# A helical minibinder against SsrA-binding protein

A phenylalanine lay exposed on a strand of the target, its ring among tyrosines, glycines and charged side chains. The target was SsrA-binding protein from Verrucomicrobiales, and the binder set against this surface was 69 residues long. All structures were predicted, and every effect on binding was judged from those models rather than measured.

Target sequence: MSDEISKNRKARHEYHILETYEAGMELKGTEVKSIRAGKVNIADSFARVEKGQLFLYGCDIQPWETAGSWFQHQSRRPRRLLVHKSEILKLDLQTSQKGCTLVCLRMYWHNRKVKVEIGVAKGKTHTDKRHALKDQVEKREAQREMSRFNKGR

Starting binder: GEEEEDEERLRFLIFPLIRLIRRVIRIMEEARRGGGEERKEKLRRLDNLFIHMYFIIKDIIRVLRRMAQ

Co-folded model of the target and the binder:
């Protein structure tokens, strides 16, 4: 029984992930229906603070087929992310002053709500990509070890 | 120092920009070969990639302006 909806596999390959934040997502009813059907892709998504609000761009939620065109959502419209104002301020500083990009790492269900994991990210060079691939393998091995202990609970 | 940190920030911004440009080129080629709704979907995806590149370029400009102080 997995709570994961979508995962951005390229993000950890292309970026150093410095921190992560959980955010809610402001969605239309038709978008929730499409997400329940697994019709979502976050591979091109990124986040940005604009005018004191956090927005997710490039999250593709396919139109819900039974809705008429009048009621359809735009598949890649910007969507407001729901985080505390103090977190918005931190994210704004990290993008504006420290050269970080905000990437969406995964989307999942939590307490019957859609949540996203937003990573504070710095882009990798060619050399950094090789080191990050090695580190990613090591992290997966460590996480497998933790999963064994957690399952033994 | 600060100058080395700014140069590193530029590298962390420039390489993602290069990757996005390569992705744009690939998608443009796929769109030229395809047709109908698949072509339209690829063109919509390009729109998002250019928006992402726009924000990265804004961040690069901010770093460059700081370095020129």
């Amino acid at each position: 029984m997995s709570d994961e909806i979508s995962k951005n596999r390229k993000a950890r390959h292309e970026y150093h992930i410095l921190e992560t934040y959980e955010a809610g997502m402001e969605l239309k009813g038709t978008e929730v229906k499409s997400i329940r059907a697994g019709k979502v892709n976050i591979a091109d998504s990124f986040a940005r603070v604009e005018k004191g609000q956090l927005f997710l761009y490039g999250c593709d939620i396919q139109p819900w087929e039974t809705a008429g065109s009048w009621f359809q959502h735009q598949s890649r419209r910007p969507r407001r992310l729901l985080v505390h104002k103090s977190e918005i301020l931190k994210l704004d500083l990290q993008t504006s002053q420290k050269g970080c990009t905000l990437v969406c790492l995964r989307m999942y269900w939590h307490n019957r709500k859609v949540k996203v994991e937003i990573g504070v990210a710095k882009g990798k060079t060619h050399t950094d990509k090789r080191h990050a691939l090695k580190d990613q393998v090591e992290k997966r091995e460590a996480q497998r070890e933790m999963s064994r202990f957690n399952k033994g609970r | 120092g600060e100058e080395e940190e700014d140069e590193e920030r530029l590298r962390f911004l420039i390489f993602p920009l290069i990757r996005l440009i390569r992705r744009v080129i690939r998608i443009m080629e796929e769109a030229r070969r395809g047709g109908g709704e698949e072509r339209k979907e690829k063109l919509r995806r390009l729109d998002n990639l250019f928006i992402h590149m726009y924000f990265i370029i804004k961040d690069i400009i901010r770093v460059l302006r700081r370095m020129a102080q």

The binder met the site with two helices. Helix 1 ran from target K98 and G99, past K122 and G123, to E14. Helix 2 crossed that phenylalanine, target F46, between R76 on one side and R48 on the other. Each candidate was made from the best design so far, the baseline, and compared with it.

## The start of helix 1

R9A made the binder a tighter one than the starting design, by prediction. The arginine had rested against target K98, whereas alanine only grazed Q97, K98 and G99. Removing a positive charge from beside a lysine was probably worth more than the lost packing. Binder R19 also gained a hydrogen bond to the backbone of target E14. This candidate became the baseline.

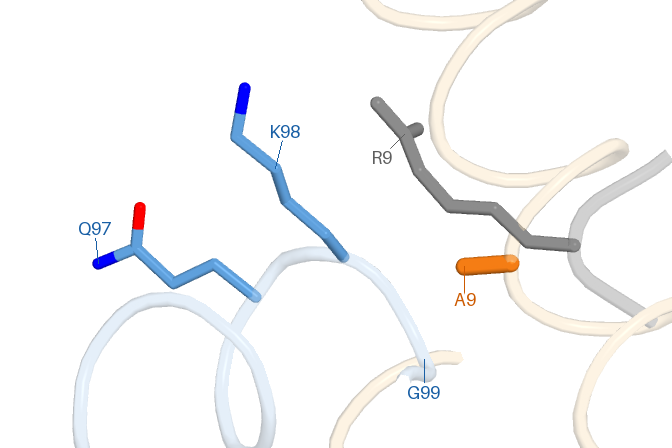
R9A beside target Q97, K98 and G99, with the old side chain in gray, the new in orange and target residues in blue. These views use one predicted model apiece and draw its polar contacts as dashes; the text follows the consensus of the predictions, so the two can differ.

## The aromatic patch and the surrounding rim

Under F55L, on helix 2, predicted affinity fell steeply. The phenylalanine had lain against target F46, R48, E50 and Y57. With leucine, the binder could not be placed reliably, so there were no new contacts to read. My inference was that this patch needed a broad, flat ring that a smaller, branched side chain could not replace. F55 stayed.

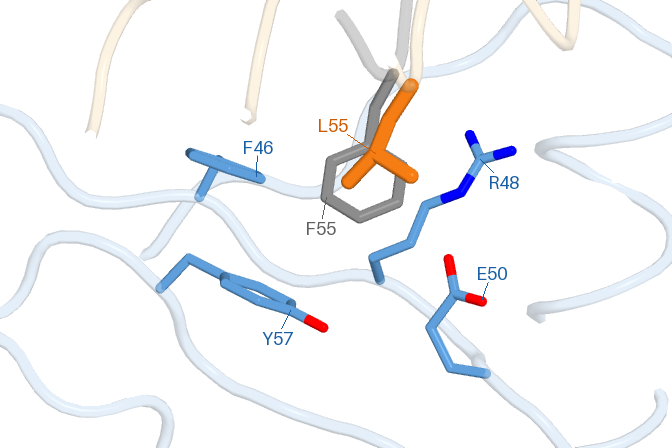
F55L with target F46, R48, E50 and Y57.

With R19L, on helix 1, the binder likely ranked alongside the baseline. Arginine had hydrogen-bonded to the backbone of target E14 and K124; leucine simply leaned on E14, while binder F15 shifted from target T125 to K124. Either the bonds were worth little or the new packing made up for them. The mutation was not kept.

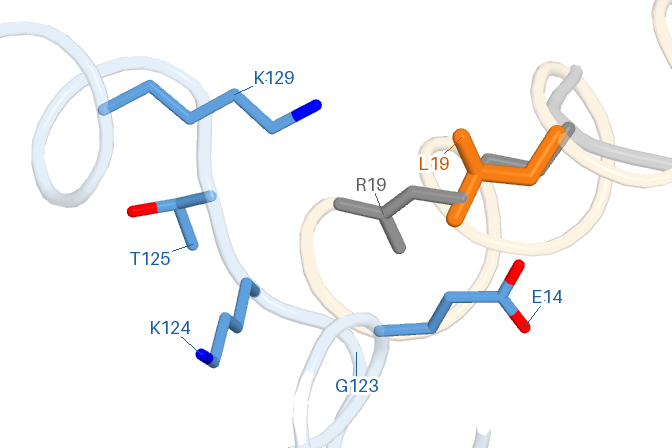
R19L near target E14, K124 and T125.

D59E, on helix 2, gave a binder predicted to be looser than the baseline. Both acids formed a salt bridge with target R48. With the longer glutamate, binder K58 also came near R48, and binder R66 gained a hydrogen bond to the backbone of target S96. Repulsion from K58 or a less favorable bridge geometry may have been the cost, though the contacts did not settle it. Aspartate was retained.

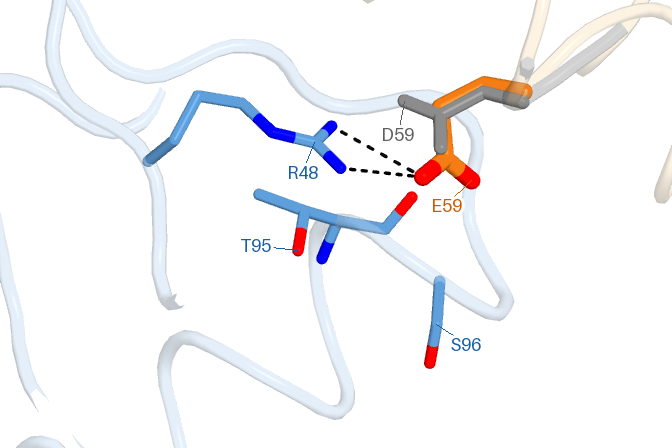
D59E with target R48, T95 and S96.

Under R66V, near the end of helix 2, computed affinity moved downward. Arginine had reached the backbone of target Q97 with a hydrogen bond, while the short, nonpolar valine found no lasting partner. Losing that bond plausibly loosened this end of the helix, although binder R44 also parted from target R76. The baseline kept R66.

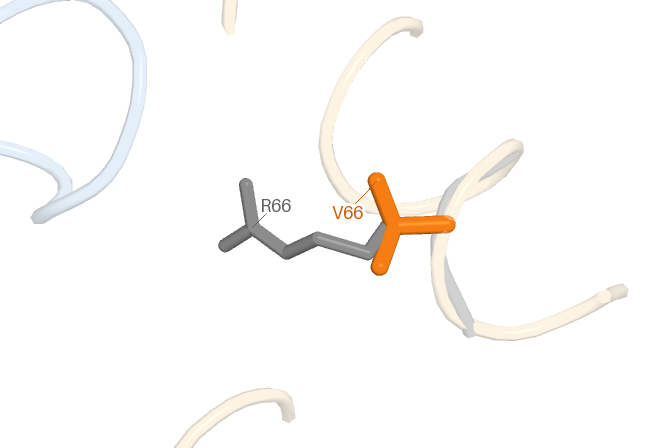
R66V, with the old binder laid onto the new pose and no target residue near enough to draw.

With I51M, on helix 2, the binder was expected to rank level with the baseline. Isoleucine had only brushed target F46 and Y57, and methionine settled more fully against Y57. The cost of ordering a flexible side chain may have offset the closer fit, and I51 remained.

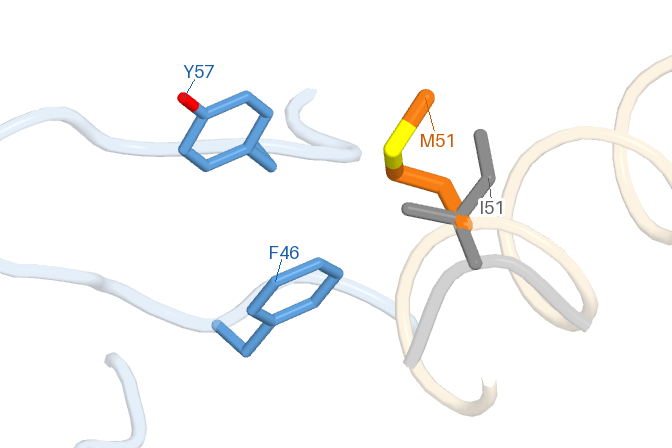
I51M beside target F46 and Y57.

R23M, on helix 1, likely left the binder neither tighter nor looser. Salt bridges to target E14 and D44 gave way to a glancing contact with D44, and binder R19 lost its bond to the E14 backbone. Ion pairs near solvent often yield little, because water already serves both charges well, and that may have applied here. The baseline was unchanged.

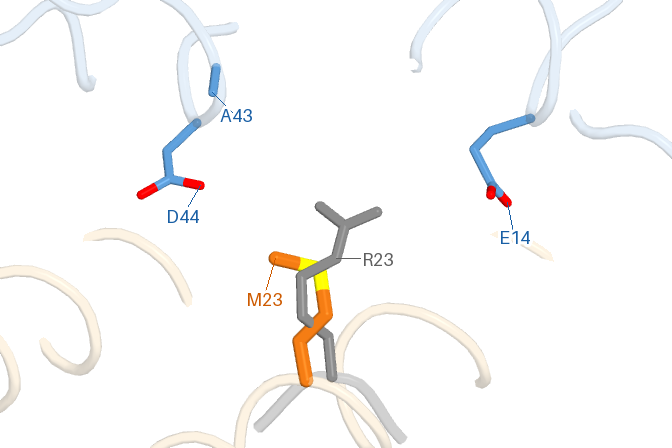
R23M with target E14, A43 and D44.

## The flanks around target G99, K124 and R76

Under F12L, L13M and R66M together, modelled affinity dropped. On helix 1, L12 kept the contact with target K122 and added G99, while M13 lay against G99 as leucine had. On helix 2, M66 lost the hydrogen bond to the backbone of target Q97. Binder P16 also came away from target G123, and binder R44 from target R76. The loss at position 66 echoed R66V, but the three effects could not be separated, and none of the mutations was kept.

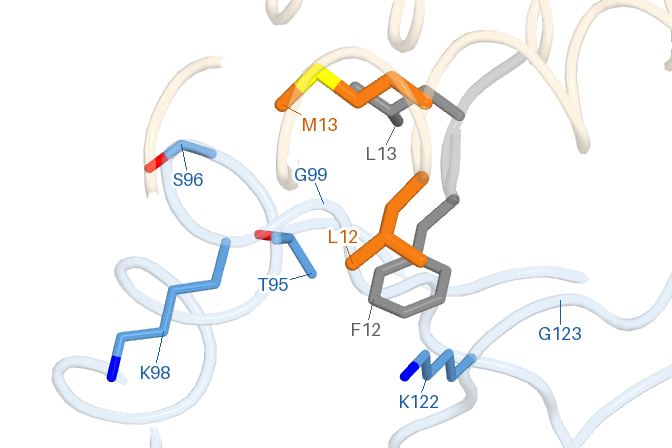
F12L and L13M near target K98, G99, K122 and G123.

With R44H, on helix 2, the binder likely stood even with the baseline. Arginine had pressed against target R76 despite their shared charge. Histidine, mostly neutral, touched both H73 and R76, and binder R66 gained packing against target Q97. Relieving this apparent repulsion brought no clear benefit, so R44 stayed.

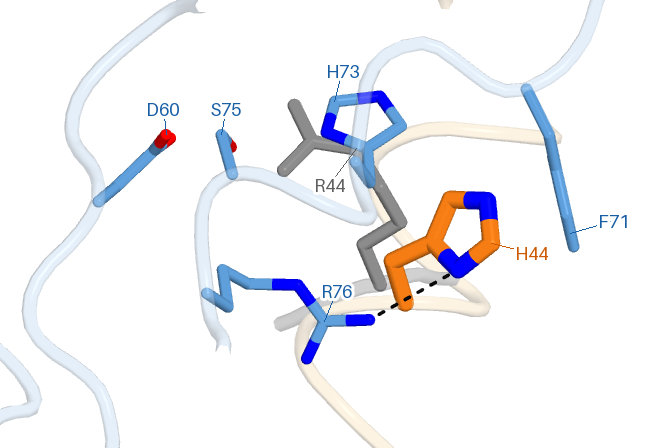
R44H with target D60, H73 and R76.

R19A made the binder neither tighter nor looser in the prediction. Alanine gave up the backbone hydrogen bonds to target E14 and K124 and made no persistent contact in return. This helped explain R19L: with no packing to compensate, those bonds appeared to have contributed little overall. The candidate was set aside.

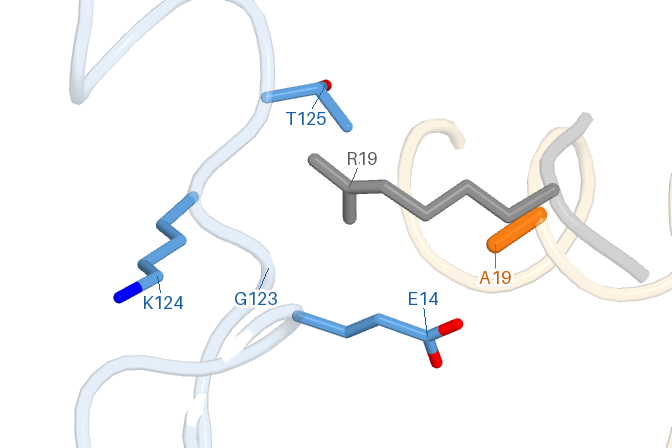
R19A near target E14, G123, K124 and T125.

Under F12Y, expected affinity did not move. Tyrosine preserved the packing against target K122 and extended it to G123, but its hydroxyl gained no hydrogen bond to the target. The two rings seemed to do much the same job, and the mutation was not carried forward.

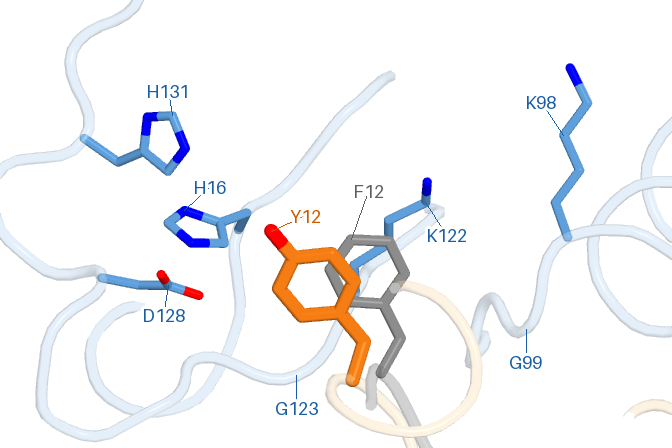
F12Y among target K98, G99, K122 and G123.

## Helix 2 near target D44, G58 and R76

With N48F, the binder likely ranked below the baseline. Asparagine had hydrogen-bonded to the backbone of target D44 and G58. Phenylalanine lay against G58 and R76 but could make neither bond, and binder R44 lost its contact with R76. Added bulk apparently could not replace well-placed polar groups, so N48 stayed.

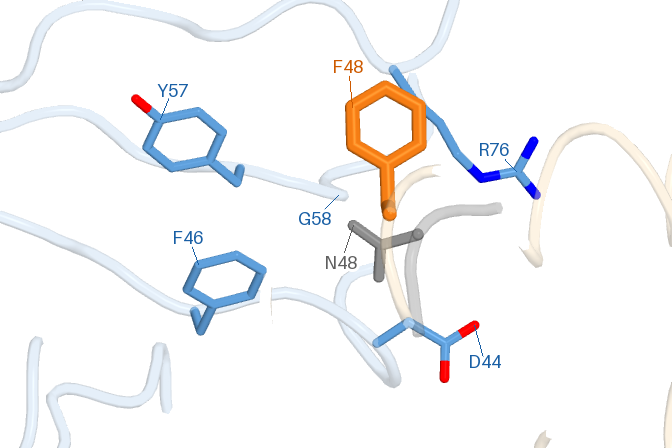
N48F with target D44, F46, G58 and R76.

N48E also gave a looser binder than the baseline, as modelled. Glutamate kept the bond to target G58 and touched R76, but lost the bond to the D44 backbone; binder R45 also moved near the like charge of R76. An amide can both donate and accept hydrogen bonds, whereas a carboxylate only accepts. Both substitutions thus suggested that the site favored asparagine's double role, and it was retained.

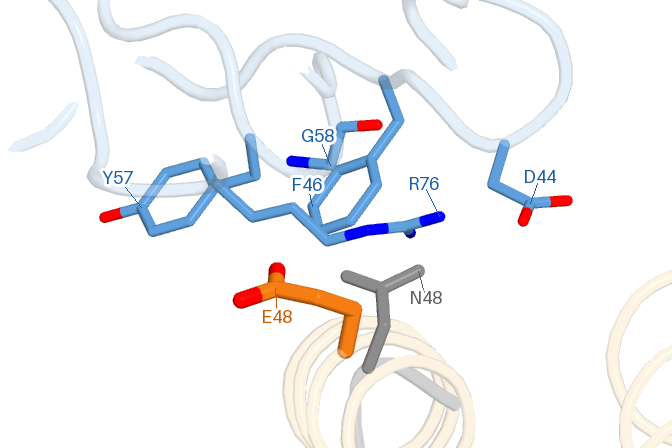
N48E beside target D44, Y57, G58 and R76.

Under R44L, predicted affinity held steady. Leucine removed the positive charge beside target R76 and only skimmed Q72, H73 and R76. Since arginine, histidine and leucine fared alike, binder position 44 seemed to matter little, and the baseline stood.

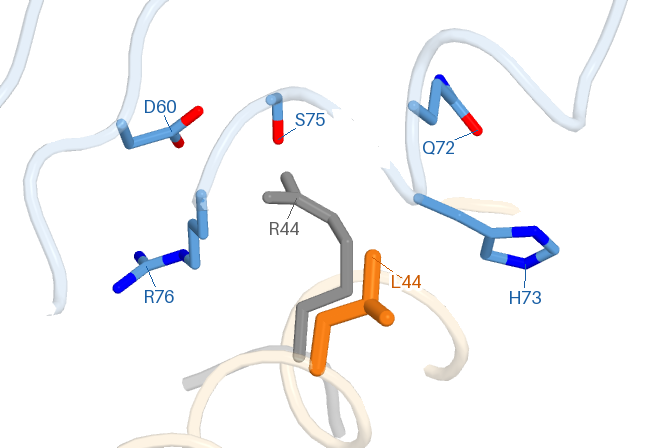
R44L near target Q72, H73 and R76.

## Helix 1 from target G99 to K10

With L13N, the candidate was predicted to rank beneath the baseline as a binder. Leucine had covered target G99, which asparagine scarcely reached. Binder P16 lost its packing against target G123, and binder R19 its bond to the E14 backbone. Glycine leaves the main chain open to close nonpolar packing, and leucine may have used that to seat the helix. L13 was kept.

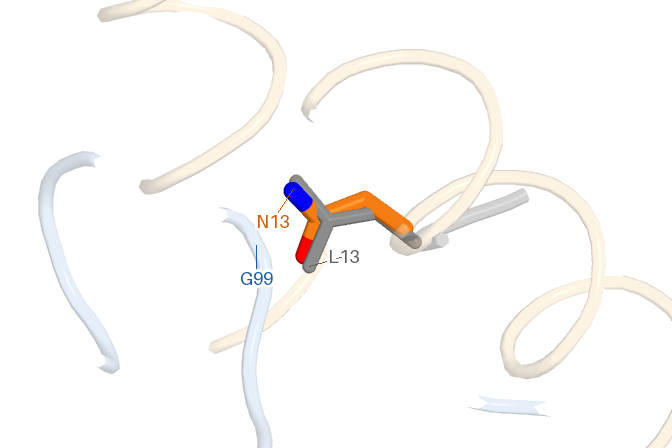
L13N beside target G99.

F12N likely made the binder tighter than the baseline. Asparagine still rested against target K122 and added a hydrogen bond to the backbone of K98. Elsewhere, binder E8 formed a salt bridge with K122, and binder R66 bonded to the backbone of target S96. Neither tyrosine nor leucine had made the K98 bond, so a short polar side chain able to reach the main chain seemed to be the advantage. F12N joined R9A in the baseline.

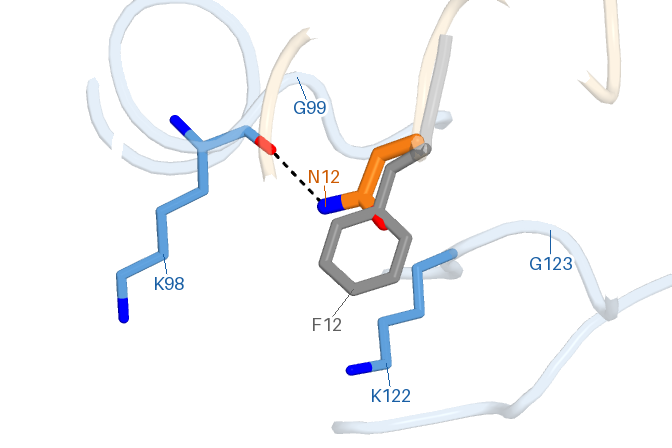
F12N with target K98, G99, K122 and G123.

Under P16T, computed affinity rose sharply. Proline had made only light contact with target Y15 and G123. Threonine fitted against Y15 and T101 and hydrogen-bonded to the G123 backbone. It also restored the main-chain NH that proline lacks, which may have steadied the helix.

The effects spread further: binder F15 gained packing against target G123, binder H52 bonded to target T101, and binder R23 to the backbone of target A43. Some contacts went, including that of binder F55 with target E50. I read this as a better seating of both helices, and P16T was carried forward.

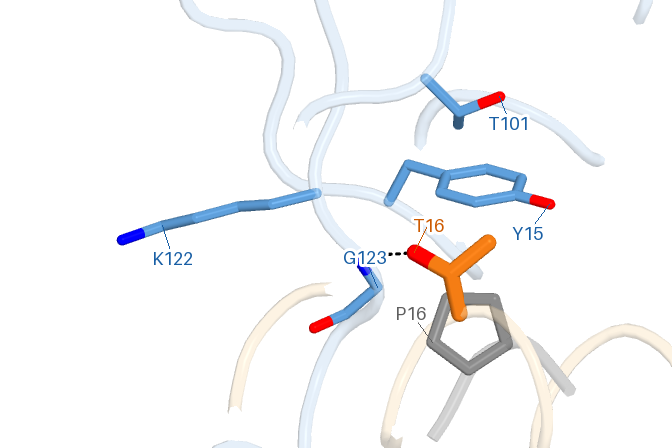
P16T among target Y15, T101, K122 and G123.

With R19V, R26E and R45Q together, the binder likely ranked above that baseline. On helix 1, V19 lay against target E14 and Y15, where arginine had packed only against E14. Binder R26 had paired with E14 while sitting near the like charge of target K10; E26 instead formed a salt bridge with K10. On helix 2, Q45 replaced a salt bridge to target D44 with a hydrogen bond.

Binder R22 took up the pairing with E14, albeit close to target K129, while binder R23 left E14 and A43 and came near K10. Better charge matching and valine's packing were both plausible causes, but no single mutation could be credited. All three were kept.

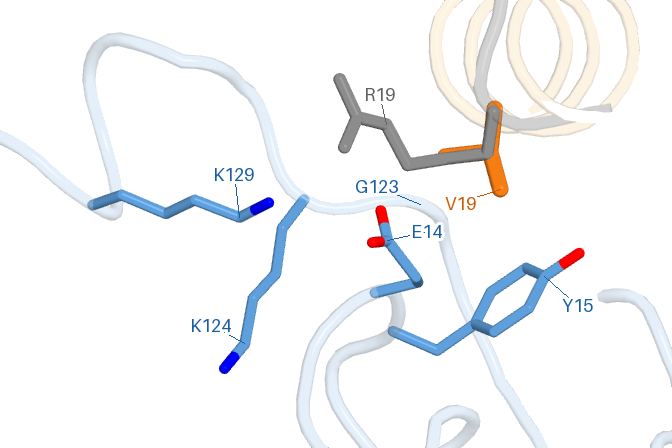
R19V with target E14, Y15, G123, K124 and K129.

## The whole interface

The best design combined R9A, F12N, P16T, R19V, R26E and R45Q. It was predicted to bind far better than the starting design, and its interface was modelled with confidence.

Final binder: GEEEEDEEALRNLIFTLIVLIRRVIEIMEEARRGGGEERKEKLRQLDNLFIHMYFIIKDIIRVLRRMAQ

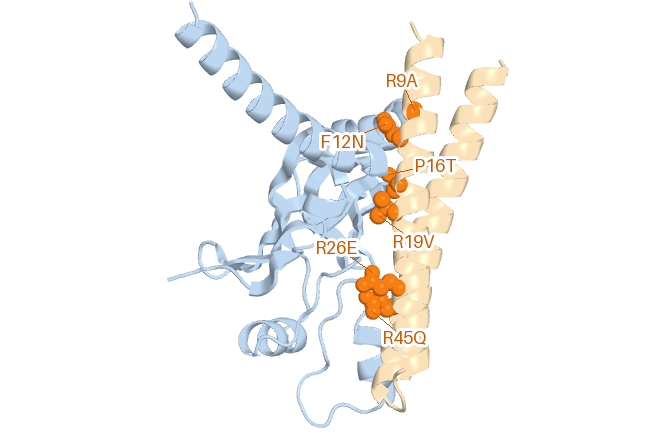
The final complex, with the target in pale blue, the binder in pale orange and side chains that differ from the start as orange spheres.

On helix 1, the predictions favored short polar side chains that bonded to the target's backbone: asparagine at 12 for target K98 and, above all, threonine at 16 for target G123. They also favored leucine at 13 over target G99, and a small, uncharged residue at 9. Valine at 19 and glutamate at 26 were supported only as a group with glutamine at 45.

On helix 2, they favored an aromatic ring at 55 against target F46 and Y57, asparagine at 48 for the backbone of target D44 and G58, the shorter acid at 59 for target R48, and arginine at 66 to reach the backbone of target Q97. Binder positions 19, 23, 44 and 51 tolerated the single mutations tried, with no predicted gain.

The choices to avoid, by these predictions, were arginine at 9, asparagine at 13, proline at 16, a ring or an acid at 48, leucine at 55, glutamate at 59 and a nonpolar residue at 66.